Q: A tryptophan on a loop stands out in this site on the target, a lipoyl-binding domain-containing protein from Bacillaceae. The binder is a nanobody, numbered sequentially along its chain.

Target: MIQETHTITSPCKGIIEKVLITEDSYVYEWEKLFFIKTSEGNMEEISVGASGTITSLRIKEGDFVSTESILALLKDDLLITGSD

Starting binder: QLQLQESGPGLVKPSETLSLTCTVSGGSISNSKYYWGWIRQPPGKGLEWIGHIKSSGSTLYNPSLENRVTISVDTSKNQFSLKLSSVTAADTAVYYCARGDVFHFSSSGSSFDYRGQGTLVTVSS

How do they meet?

A: Binder Y35, H52, K54, L60 and F105 gather around that tryptophan, target W30, while CDR3 runs along target E44 to A50 and reaches H6, T9 and P11. All structures and binding outcomes here are computed, not measured. Each round modifies the baseline, the best design so far.

Q: Y35M replaces a CDR1 tyrosine resting against target W30. It would impair recognition: true?

A: Not true; predicted recognition stays steady, and the baseline stands. Methionine also lies against W30, so it may supply similar nonpolar surface.

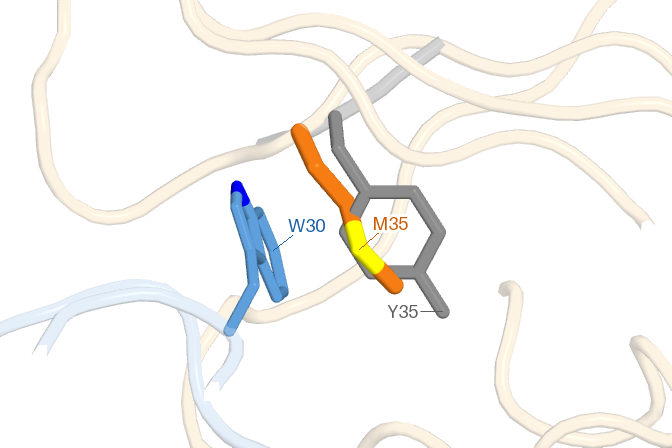
Y35M beside target W30, with the old side chain gray, the new one orange and target residues blue. Throughout, dashed lines are the polar contacts of just the one model drawn; only those that persist from model to model count as bonds in the text.

Q: Binder L60 touches target W30, while binder S106 touches target P11 and hydrogen-bonds to E44. How does L60I+S106W compare with the baseline?

A: It probably matches it, and is not kept. The pose shifts: I60 loses steady contact, while W106 meets target W30 and pairs backbones with S47. Gains and losses may cancel.

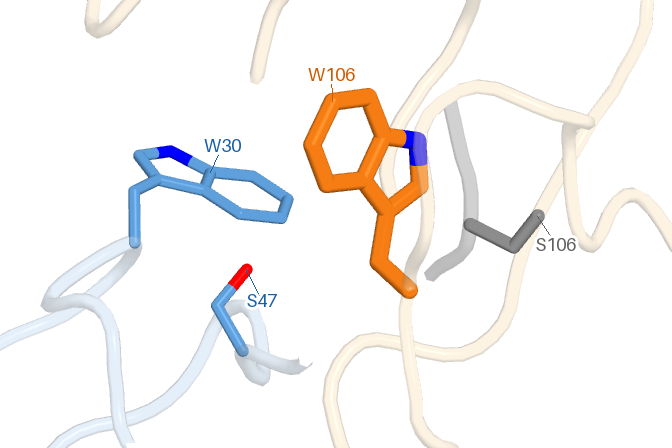
S106W with target W30 and S47, the old binder laid onto the new pose.

Q: T59L changes a CDR2 residue that only grazes target W30. What is the prediction for complex formation?

A: It is predicted to be favoured, and T59L joins the baseline. Leucine also only grazes W30, so the contacts don't explain the gain.

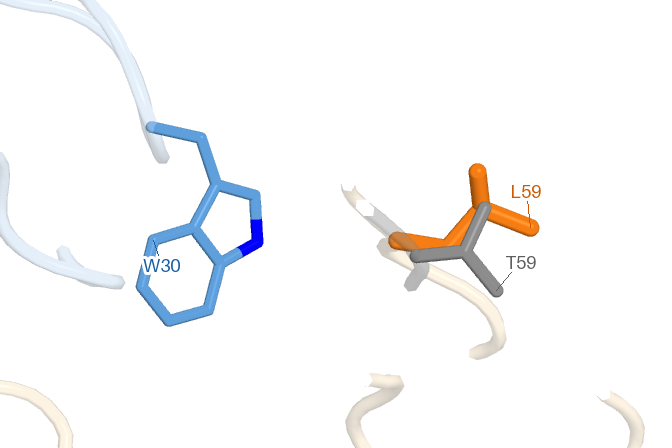
T59L near target W30.

Q: Y35K puts lysine in place of the tyrosine against target W30. Does it raise binding?

A: It doesn't; predicted binding falls sharply, and no reliable pose emerges. Since methionine is tolerated, the likely problem is burying a charge beside the tryptophan.

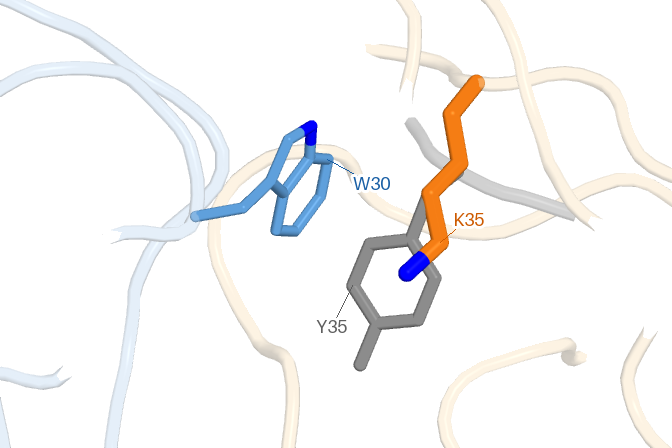
Y35K beside target W30.

Q: Binder S107 lies against target E45 and hydrogen-bonds to its backbone. Is binding lost with S107G?

A: Yes, predicted binding declines, and the pose is uncertain. Glycine removes the side chain and adds flexibility, which may loosen this stretch of CDR3.

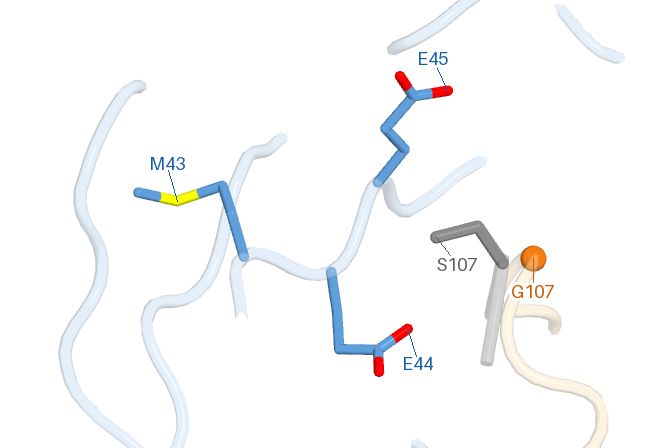
S107G with target M43, E44 and E45.

Q: Binder F103 contacts target H6, V48 and A50; binder F105 contacts target W30 and pairs backbones with S47. Is binding lower or higher after F103Y+F105V?

A: Higher, by prediction, and both enter the baseline. Y103 hydrogen-bonds to target H6 and D76 and touches L74. V105 keeps the old contacts and adds target V48. The new hydroxyl plausibly suits the polar rim of a hydrophobic patch, but neither replacement can be credited alone.

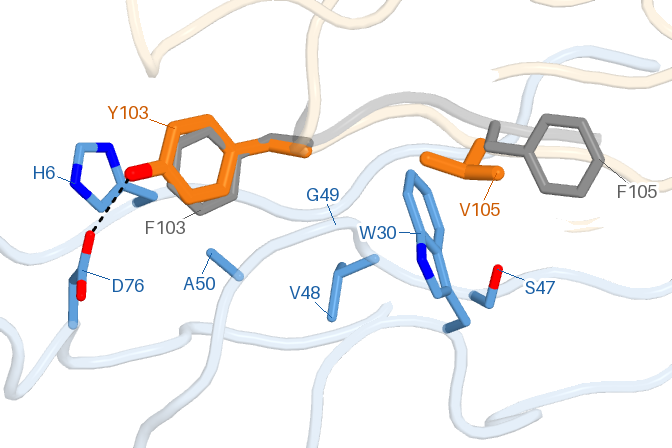
F103Y+F105V with target H6, W30, S47, V48 and D76.

Q: Y103I replaces the tyrosine now touching target H6, L74 and D76. It would impair recognition: true?

A: True, predicted recognition is severely impaired. Isoleucine retains only contact with H6. It cannot form the side-chain hydrogen bonds and is probably too short to span the patch.

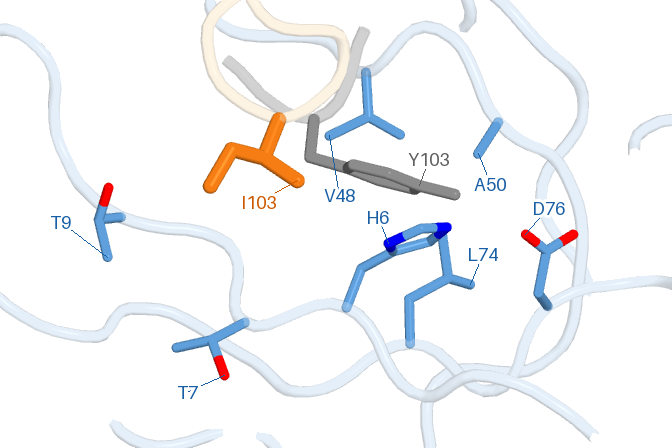
Y103I with target H6, L74 and D76.

Q: Binder V102 pairs backbones with target G49, and binder Y103 bonds to target H6 and D76. How does V102A+Y103G compare with the baseline?

A: It probably underperforms by a wide margin, with no dependable pose. Losing the tyrosine ring is a likely cause, though the two replacements aren't separated.

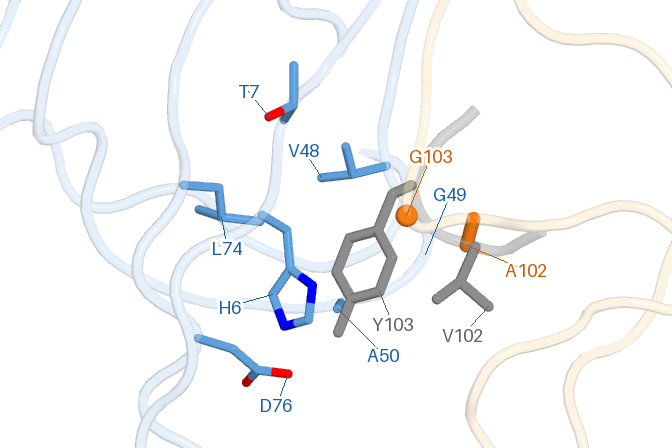
V102A+Y103G laid onto the earlier pose, with target H6, G49, L74 and D76.

Q: S106K replaces a serine hydrogen-bonded to target E44. What happens to complex formation?

A: It is predicted to be disfavoured. Lysine lies against target P11 and E44, but the hydrogen bond goes and no salt bridge forms. Its length may prevent the charges from pairing well.

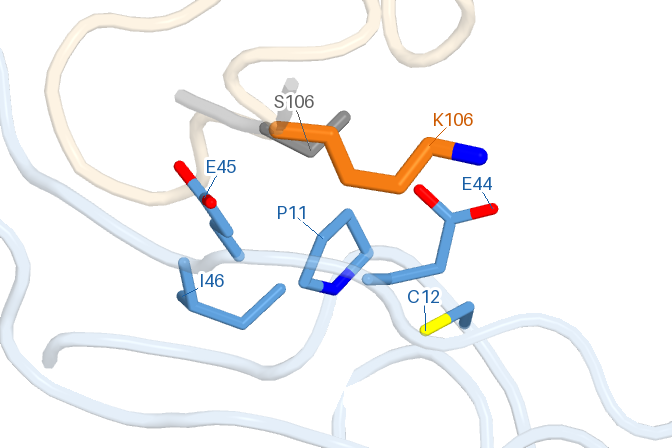
S106K with target P11, E44 and I46.

Q: S106L swaps that same partner of target E44 for leucine. Does it raise binding?

A: It doesn't; modelled binding drops. Leucine touches target P11, E44 and I46, while binder H104 stops leaning on target T9. The added bulk may nudge the loop out of place.

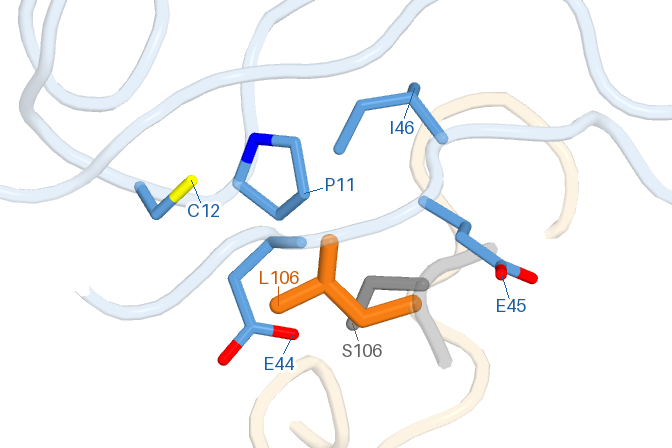
S106L with target P11, E44 and I46.

Q: Y103L puts leucine where tyrosine meets target H6, L74 and D76. Is binding lost?

A: Yes, computed binding declines. Leucine touches H6 and gains a backbone hydrogen bond with target T9. As with isoleucine, hydrophobicity seems no substitute for tyrosine's reach and hydroxyl.

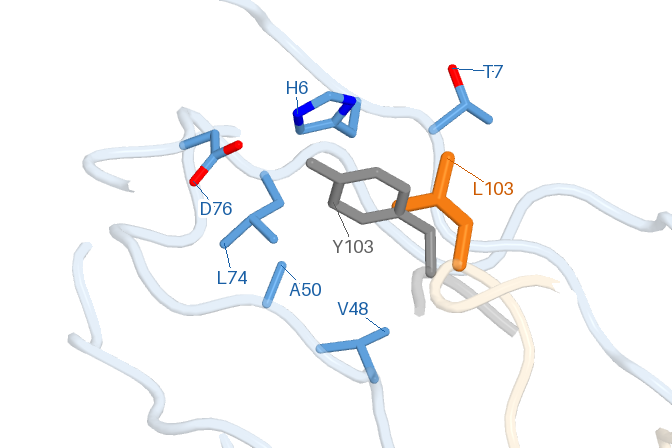
Y103L with target H6, L74 and D76.

Q: Binder H104 touches and hydrogen-bonds to target T9. Is binding lower or higher after H104R?

A: It is predicted to be higher, so H104R joins the baseline. Arginine gives up that hydrogen bond but still lies along T9, and forms a salt bridge with target E68. Its length probably brings a positive charge within reach of the acid.

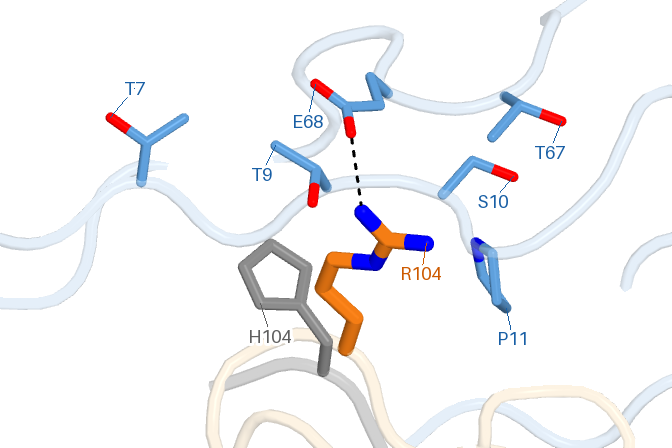
H104R with target T9 and E68.

Q: Binder L59 grazes target W30, and binder S107 hydrogen-bonds to target E45. L59Q+S107T would impair recognition: true?

A: Not true; predicted recognition holds, and the baseline is unchanged. Q59 still grazes W30, while T107 only brushes E45. The contacts don't explain why losing those hydrogen bonds costs so little.

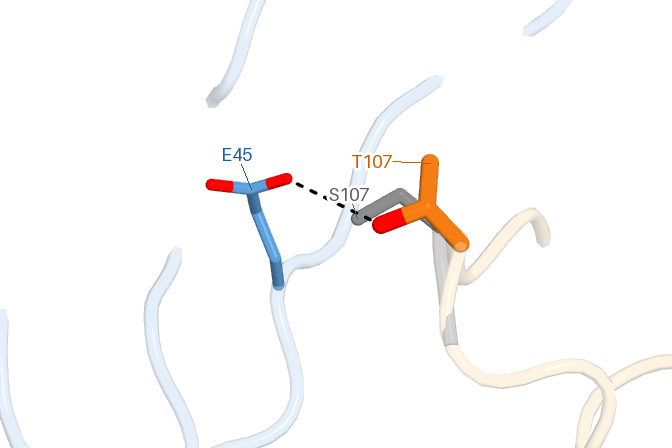
S107T beside target E45.

Q: H52V changes a CDR2 histidine lying against target W30. How does it compare with the baseline?

A: It probably underperforms. Valine still reaches W30, but a small branched side chain may fit the flat indole less well than a ring does.

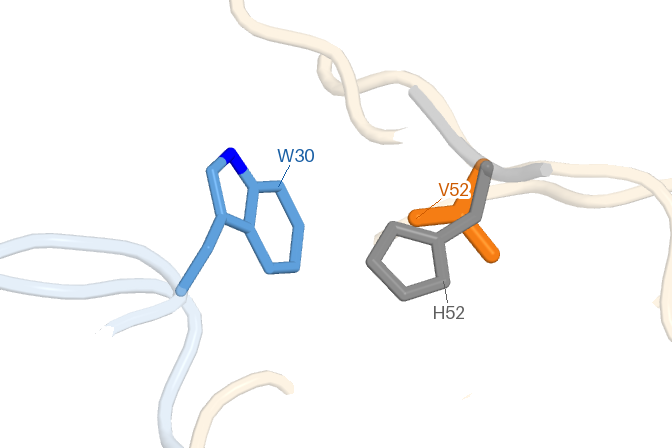
H52V beside target W30.

Q: S106G removes the side chain that hydrogen-bonds to target E44. What is expected for complex formation?

A: It is predicted to be unaffected, and serine stays. Glycine scarcely touches the target, but the backbone of binder S107 picks up a hydrogen bond to E44, which may compensate.

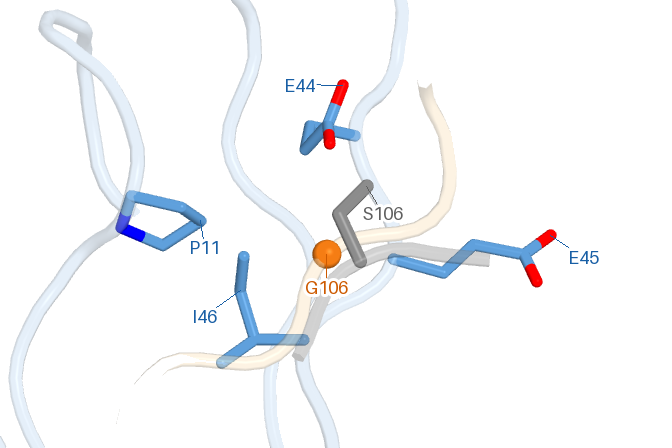
S106G with target P11, E44, E45 and I46.

Q: Binder S58 hydrogen-bonds to target E29 and W30. Does S58L raise binding?

A: It doesn't; it lowers predicted binding. Leucine rests against E29 with neither bond, and binder K54 loses its salt bridge to E29. A nonpolar group apparently disrupts this small polar network.

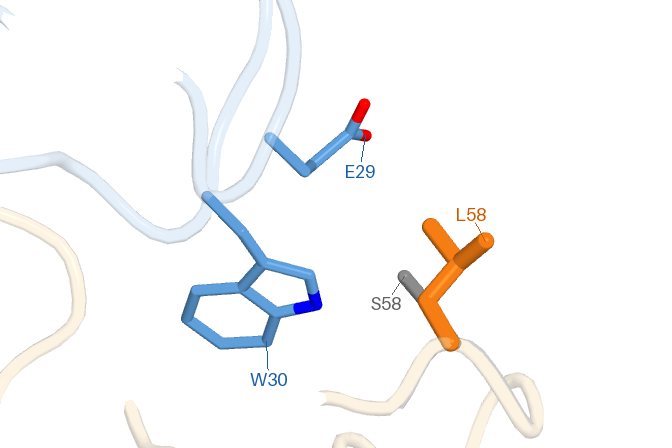
S58L with target E29 and W30.

Q: S106R puts arginine where serine bonds to target E44. Is binding lost?

A: Yes, predicted binding declines steeply, although arginine forms a salt bridge with E44. It also lies against target P11, which binder S111 no longer contacts. Crowding may outweigh the charge pairing; the bulkier tryptophan is tolerated here only as seen with L60I and a shifted pose.

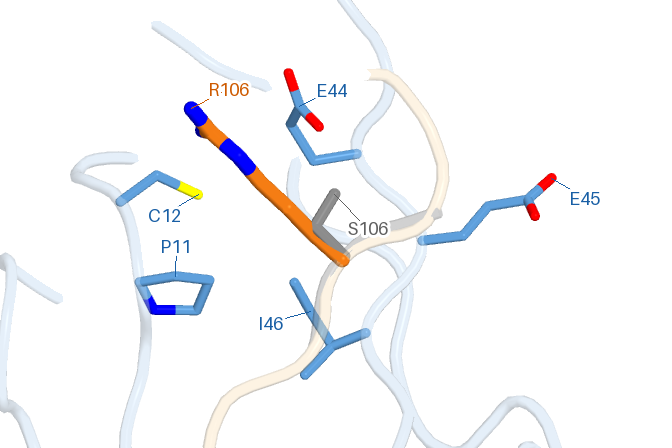
S106R with target P11, E44 and I46.

Q: Binder V102 touches target G49 and pairs backbones with it. Is binding lower or higher after V102S?

A: Neither; it is predicted to be essentially the same, and valine stays. Serine keeps both contacts, suggesting that the backbone matters most here, although a few polar contacts elsewhere drop away.

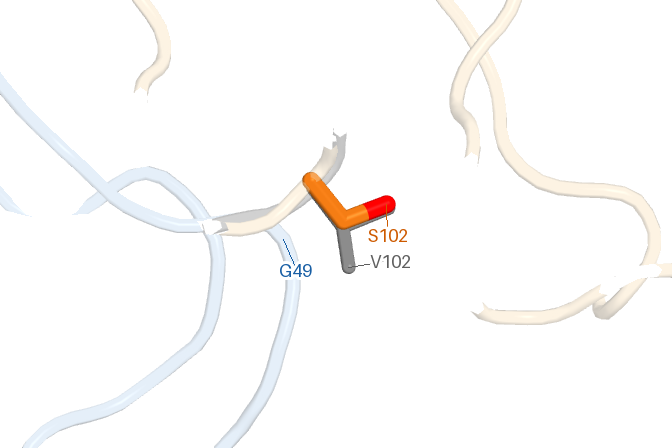
V102S beside target G49.

Q: S110N replaces another serine hydrogen-bonded to target E44. It would impair recognition: true?

A: Not true; modelled recognition stays steady, so the baseline stands. Asparagine also bonds to E44, and either donor seems to serve.

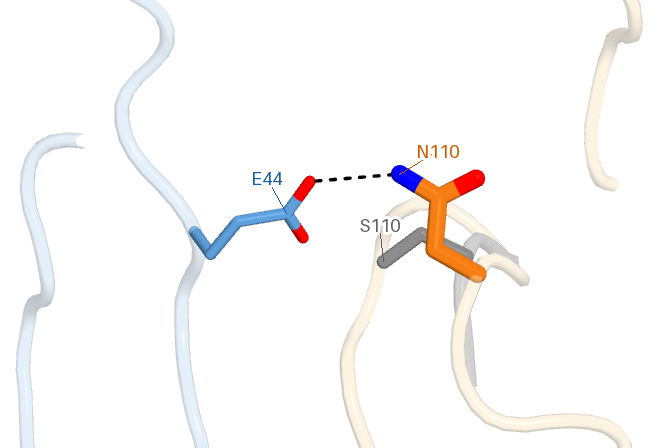
S110N beside target E44.

Q: Which design comes out best?

A: The one carrying T59L+F103Y+H104R+F105V. It is predicted to bind far better than the starting binder, with a confidently modelled interface.

Final binder: QLQLQESGPGLVKPSETLSLTCTVSGGSISNSKYYWGWIRQPPGKGLEWIGHIKSSGSLLYNPSLENRVTISVDTSKNQFSLKLSSVTAADTAVYYCARGDVYRVSSSGSSFDYRGQGTLVTVSS

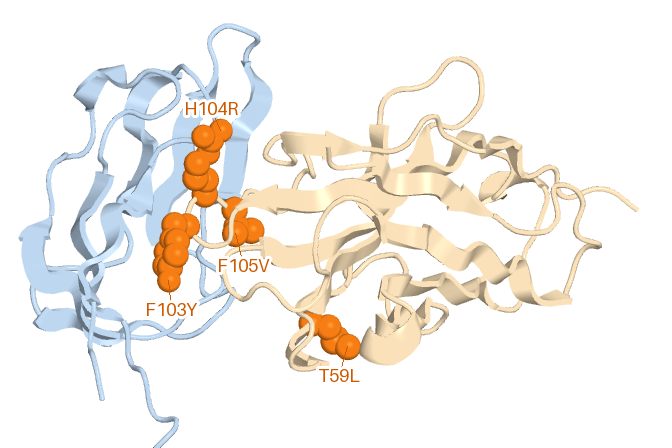
The final complex, with the target pale blue, the binder pale orange and side chains that differ from the start as orange spheres.

Q: What does this target want from a binder?

A: Around target W30, the predictions favor an uncharged, sizeable side chain at binder position 35, tyrosine or methionine, and histidine over valine at 52. They favor small, polar S58, which joins binder K54 in holding target E29. Leucine beats threonine at binder position 59, for no evident reason.

In CDR3, they favor Y103 reaching target H6 and D76, together with V105 against target W30, S47 and V48, and R104 pairing with target E68. Backbone hydrogen bonds to target E45, S47 and G49 align the loop, while binder serines 106, 108 and 110 surround target E44. In this pose, binder position 106 does best small, as serine or glycine.

On the binder, they argue against lysine at 35, leucine at 58, aliphatic side chains at 103, glycine at 107, and lysine, leucine or arginine at 106. A nearby acid alone is no reason to add a positive charge: the side chain apparently needs room as well.